# A nanobody against a monooxygenase, side chain by side chain

A tyrosine sits on a helix of the antibiotic biosynthesis monooxygenase from Planctomycetaceae, offering a ring to lean against and a hydroxyl for hydrogen bonds. Our starting nanobody meets this helix, a neighboring loop and a strand. Every structure and outcome here is a computer prediction, not a measurement.

Target sequence: MIYVNVLLTVREAADVPEIRQLLQKQGELSRAEPGCLRFEVYQSKNDSKVFILNEHWESQTALDAHRLAEAYTTIYVPRVLPRVDRVPHPSGLVQ

Starting nanobody: QVQLQESGGGLVQAGGSLRLSCAASGNIDSGYDEGWYRQAPGKEREFVAAIFSVGRTTYADSVKGRFTISRDNAKNTVYLQMNSLKPEDTAVYYCASEATSYWGQGTQVTVSS

This is the structural model for those sequences.
Amino acid sequence: MIYVNVLLTVREAADVPEIRQLLQKQGELSRAEPGCLRFEVYQSKNDSKVFILNEHWESQTALDAHRLAEAYTTIYVPRVLPRVDRVPHPSGLVQ
Amino acid sequence: QVQLQESGGGLVQAGGSLRLSCAASGNIDSGYDEGWYRQAPGKEREFVAAIFSVGRTTYADSVKGRFTISRDNAKNTVYLQMNSLKPEDTAVYYCASEATSYWGQGTQVTVSS
């Protein structure tokens, strides 16, 4: 019941291919984590530098554990974050 | 929104030490997931160190053994102790948190030979 949408904009176009692969791996690892209900990575068709992370976590405990897990600590923080501008959107579901 | 203020930069001779501070103002998300990054002129920003919940830390290989990240929860501040500084450590240093959306101005560290 935790929804997070994250907008990531890659700062340098030359980094886009590597960032795409890193985010693909991050998504793969994150989807295997306990309490991850969805982790999807989208690349904008209008601007190839723009990525959206669509995340569903079953609880705050699951999200807190994610921030200690392999995807977050070995890929996202050290390899993705330095090369992007990040705008997180913790969200409520509108139905 | 949380705002982060970096401080503690300066000019130091090679082999010297500096301590950087990252002070948070406003509501922070308990100070989890704070990190230091740096950008030298003409280079991309790179990861330096991070501190996660329960105090777990990770470092870039280039600084391991020389730099130590720590947190003082009472002061809502994260520190980067930089020892055995080298000219290649010269950069603008930025702190970032899961709670922030933007990179600040950073603090300049200049290491002379």

Numbering runs sequentially along each chain, without an antibody scheme. Substitutions are always in the binder, and each variant is built on and compared with the incumbent, the best design so far.

At the start, the binder's F52 in CDR2 rests against the target's Y72, T73 and V77. The binder's E98 in CDR3 forms salt bridges with the target's R67 and R86, while framework residues Y37, R45 and F47 cover the target's loop from V77 to P82.

## The helix around Y72

R56L with T100V is predicted to destabilize the complex severely. The original R56 hydrogen-bonds to the backbone of the target's L68, which leucine's side chain cannot do, and T100 bonds through its backbone to the target's R86. The variant cannot be placed reliably on the target, leaving the cause open.

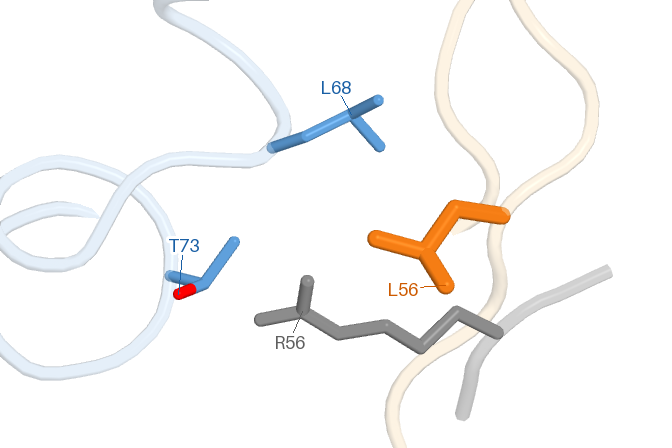
R56L near the target's L68 and T73, with the old side chain gray, the new one orange and target residues blue. Here and below, any dashes link polar atoms that lie close in one sampled model; some don't hold up in repeat predictions, and the text doesn't count them.

For D33S, F52I and S97K, the predicted outcome is a heavy loss. I52 keeps the target's V77 but lets go of Y72 and T73. In CDR1, S33 holds the target's Y72 only by a backbone hydrogen bond, and K97 finds no lasting partner. Thinner coverage of the helix is a plausible cause.

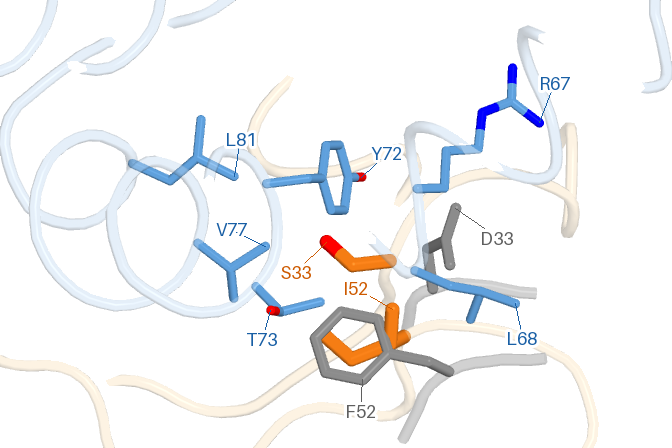
F52I and D33S beside the target's Y72, T73 and V77.

Following F52S and E98Y, predicted affinity drops sharply. Serine removes the ring that covered the helix, and tyrosine removes the charge that paired with the target's R67 and R86. No dependable binding arrangement emerges to show which matters more.

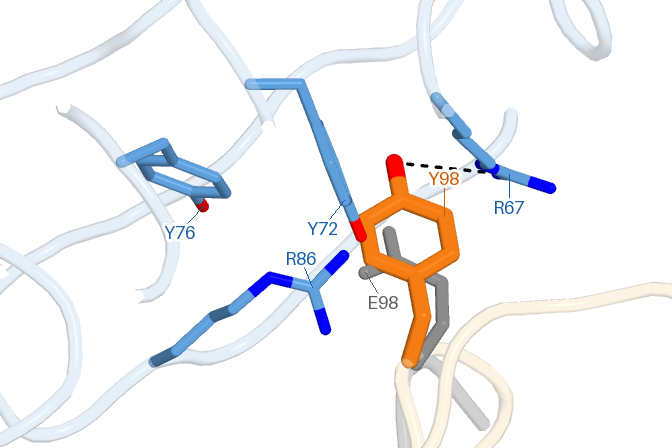
E98Y among the target's R67, Y72 and R86.

Carrying D33T, R56Q and S101G, the binder is impaired in predicted binding. T33 still touches the target's Y72 but drops the hydrogen bond, and Q56 only brushes the target's L68 and T73. Position 101 has little contact either way, so the lost hydrogen bonds are the likelier explanation.

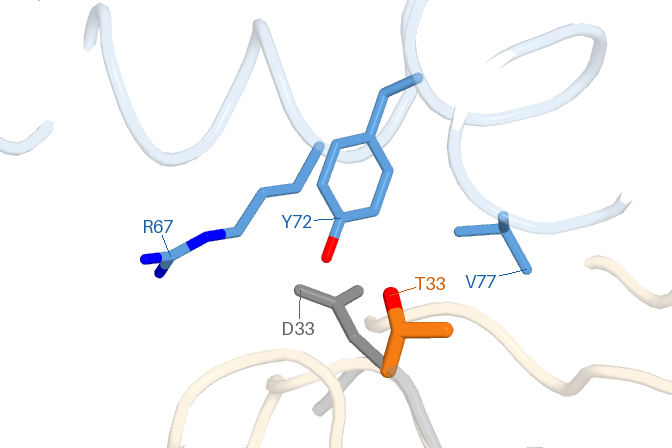
D33T near the target's R67, Y72 and V77.

A quick pass on R56H with E98G: it seems binding-neutral in the model. H56 loses the target's L68, and G98 gives up the salt bridges, keeping just its backbone bond to the target's R86. The binder's A99 picks up contact with R86 too. Perhaps that compensates, or the salt bridges are worth less than they look.

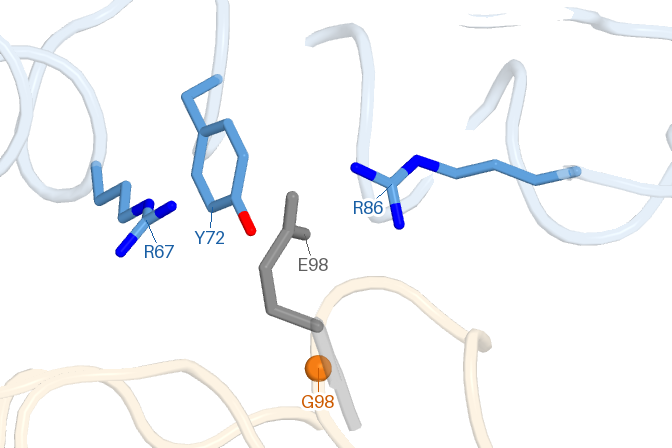
E98G among the target's R67, Y72 and R86.

F52D with E98Y destabilizes the modelled complex badly, leaving no trustworthy placement. Aspartate puts a charge where a ring met the target's Y72 and V77, probably at a cost. Since glycine was tolerated at 98, tyrosine's bulk is more suspect than the missing glutamate.

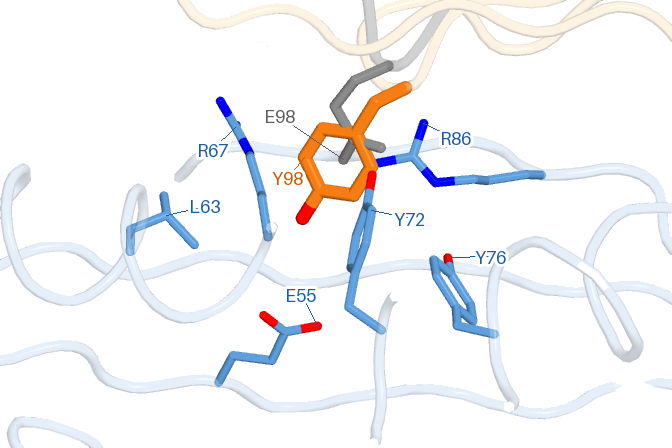
E98Y with the target's R67, Y72, Y76 and R86.

The computed result for F52L with S101K is a large loss, again without a settled position on the target. Leucine is hydrophobic but lacks phenylalanine's flat face, and lysine brings positive charge near the target's R86. Either could be responsible.

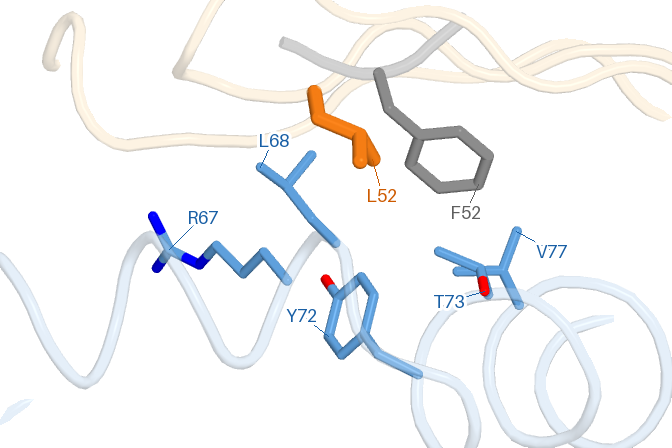
F52L facing the target's Y72, T73 and V77.

## The helix near L68 and the strand at R86

With S53R and T100K, expected affinity falls steeply. S53 in CDR2 only grazed the target's L68, while T100 held the target's R86 through its backbone. Lysine beside that arginine could be repulsive, but the model cannot place this variant with confidence, and neither substitution is tested alone.

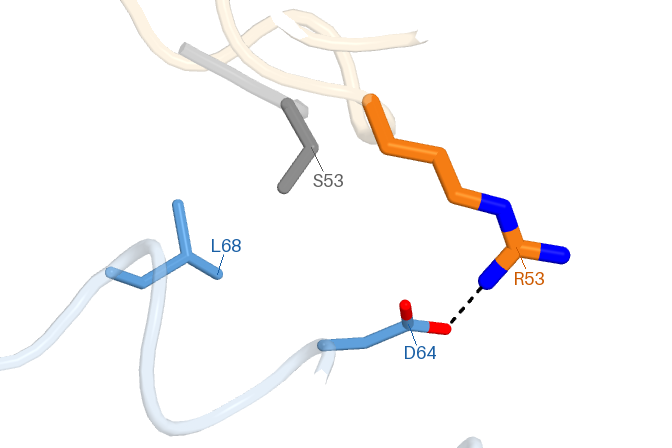
S53R near the target's D64 and L68.

Bearing R56K and S101N, the binder is about unchanged in predicted binding. K56 preserves the bond to the backbone of the target's L68 and adds a bond and side-chain contact with T73, while N101 settles against the target's P88. The extra contacts bring no clear benefit, so the starting design remains the incumbent.

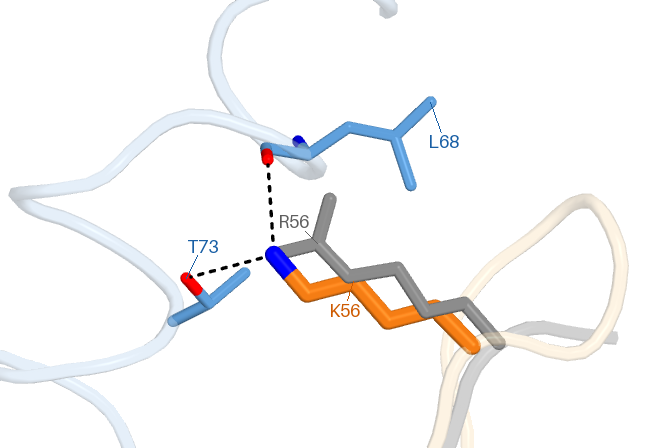
R56K beside the target's L68 and T73.

S53L with E98L seems to help modelled binding, and this variant becomes the incumbent. L53 reaches the target's D64. L98 gives up the salt bridges, keeps the backbone bond to the target's R86 and gains contact with V77. Burying charge is costly, so leucine against valine may be the better bargain, though the substitutions share the credit. The binder's S101 also gains a bond to R86, while its D33 loses the one to the target's Y72.

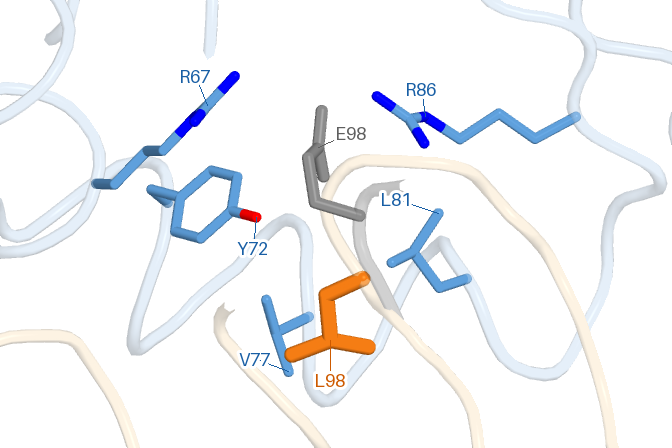
E98L among the target's R67, Y72, V77, L81 and R86.

R56K, T58V and A99I together are predicted to stabilize the complex, and all are carried forward. The incumbent's R56 only skims the target's L68, whereas K56 bonds to its backbone and lies against both L68 and T73. I99 leans on the target's R67, whose long carbon stem can suit a hydrophobic neighbor, and adds a backbone bond to R86. V58 stays peripheral, so the other two probably contribute more.

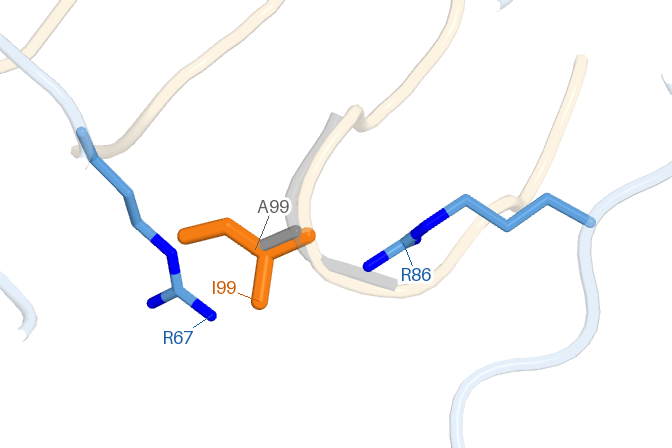
A99I beside the target's R67 and R86.

## The V77 patch and the strand beside it

For D33Y, L98V and S101Y, the prediction is a major loss. The shorter V98 touches the target's Y72 instead of V77, which Y33 now contacts. Y101 lies against the target's R86 and P88 but forfeits serine's hydrogen bonds, and the binder's I99 loses its bond to R86. The added rings apparently cannot make up for this.

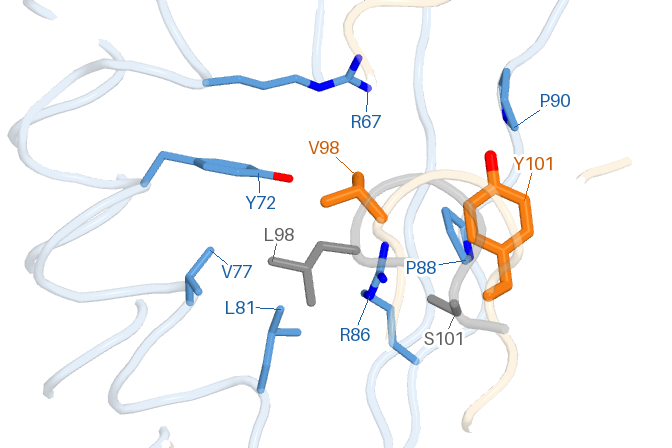
L98V and S101Y with the target's Y72, V77, R86 and P88.

After F52L and S101F, computed affinity decreases. L52 retains the target's Y72 but not T73 or V77. F101 contacts the target's L81, D85 and R86, without serine's hydrogen bonds. The binder's R45 and K56 also lose bonds to the target's backbone, suggesting a poorer fit across the interface.

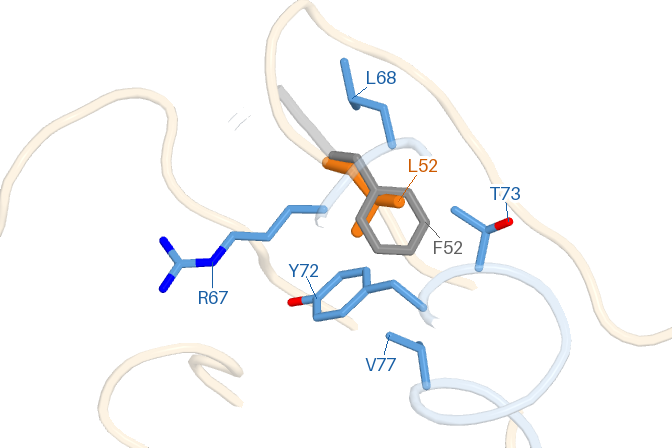
F52L near the target's Y72, T73 and V77.

With F52V and L98S, the binder is strongly impaired in modelled binding. V52 contacts the target's R67 and Y72, and S98 keeps just its backbone bond to R86. Neither now covers the target's V77, a likely cost that a new salt bridge from the binder's D33 to the target's R67 does not offset.

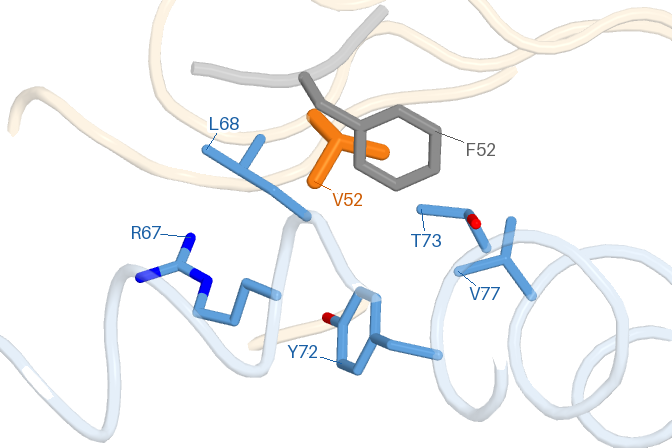
F52V with the target's R67, Y72, T73 and V77.

D29Y with S101G looks binding-neutral in the prediction, so the incumbent stays. Position 29 in CDR1 has no regular target contact either way. G101 and the binder's I99 both lose bonds to the target's R86, while the backbone of L98 gains one to the target's Y72. Serine at 101 appears dispensable here.

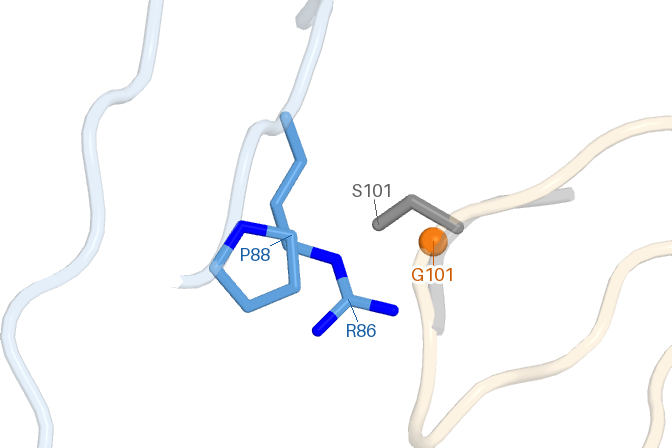
S101G near the target's R86 and P88.

F52Y with L98Y is expected to destabilize the complex greatly. Y52 touches the same target residues as phenylalanine, and Y98 reaches the target's L81 as well as V77. Yet the binder's R45 loses its bonds to the backbone of the target's P82 and V84, and K56 slips off the target's T73. The larger side chains may be wedging the partners apart.

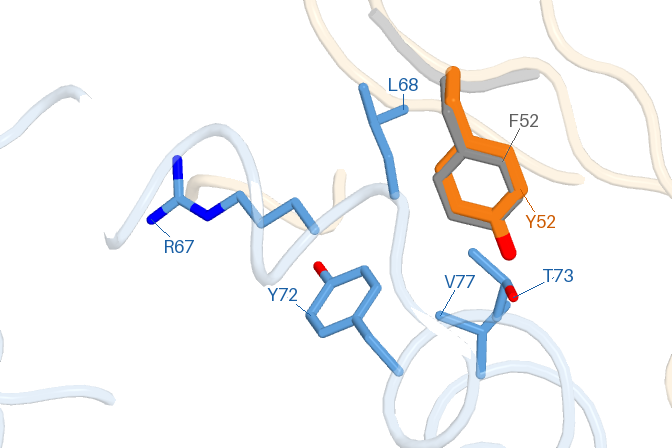
F52Y facing the target's Y72, T73 and V77.

## The rim of the interface

The computed outcome for D29Y, Y32I and G55D is a wash. None of these CDR1 and CDR2 positions holds the target consistently, before or after. The binder's K56 and S101 lose bonds to the target's backbone with little apparent effect, and the incumbent stands.

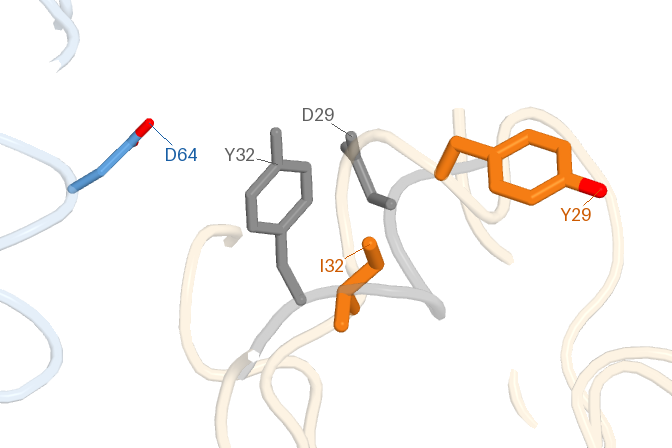
Y32I and D29Y, with the target's D64.

Following L53R and V54F, predicted affinity increases, and this variant takes over as incumbent. Leucine merely rested against the target's D64, whereas R53 forms a salt bridge with it. F54 offers the target's L68 a broader hydrophobic face than valine did. Both matches make chemical sense, and either may drive the gain. The earlier loss with R53 may therefore reflect T100K or the different background.

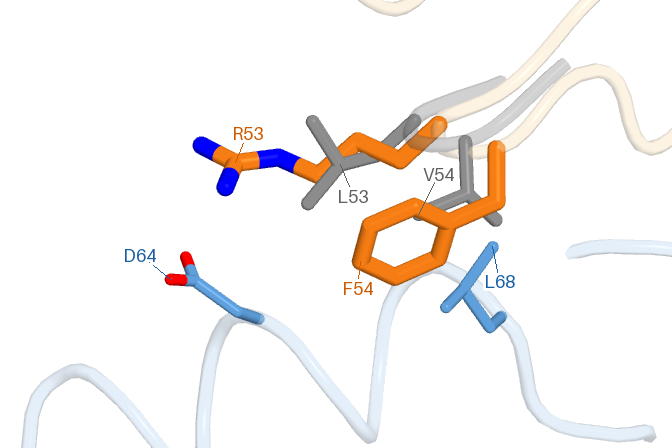
L53R and V54F beside the target's D64 and L68.

Carrying G55D and T100G, the binder is essentially unchanged in predicted binding, and neither substitution is kept. D55 finds no stable partner, and G100, like the threonine before it, only skims the target's R86 and P88. The threonine side chain seems to contribute little by this stage.

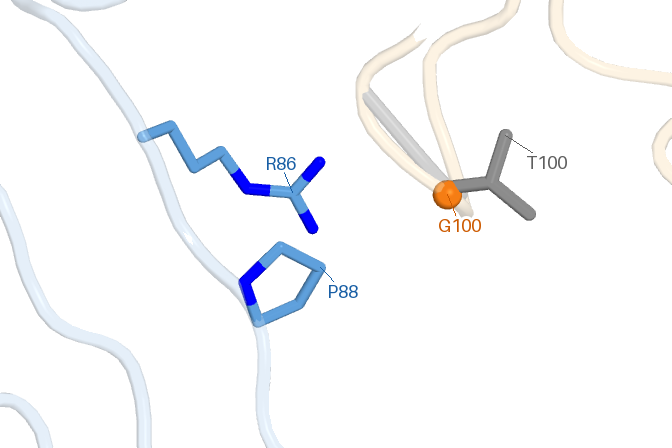
T100G near the target's R86 and P88.

## The whole interface

The best design carries S53R, V54F, R56K, T58V, E98L and A99I. It is predicted to bind far better than the start, with a confidently modelled interface.

Final nanobody: QVQLQESGGGLVQAGGSLRLSCAASGNIDSGYDEGWYRQAPGKEREFVAAIFRFGKTVYADSVKGRFTISRDNAKNTVYLQMNSLKPEDTAVYYCASLITSYWGQGTQVTVSS

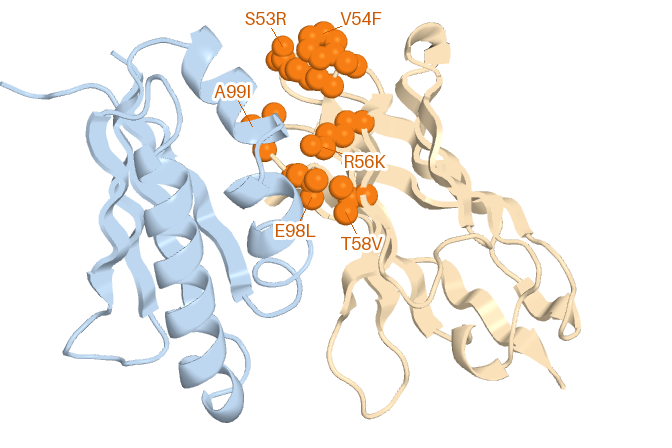
The final complex, with the target pale blue, the binder pale orange and side chains that differ from the start as orange spheres.

So what does this target want? The predictions favor hydrophobic cover around its Y72 and V77, supplied by phenylalanine at binder position 52 and leucine at 98. Every variant that replaces F52 fares worse, as does every one with tyrosine at 98, although each carries another substitution too.

Along the helix, they favor arginine at 53 for the target's D64, phenylalanine at 54 and lysine at 56 around L68, and isoleucine at 99 against R67. These arrive in groups, so their individual worth is uncertain. The target's R86 is held largely by the binder's backbone at 98 and 99, with no acidic partner required. Framework residues Y37, R45 and F47, never varied, hold the target's loop from V77 to P82.

Binder positions 29, 32 and 55 look permissive, and small side chains are tolerated at 100 and 101. The predictions argue against lysine at 100 or 101, aromatic rings at 101, and any swap that takes both 52 and 98 off the target's V77.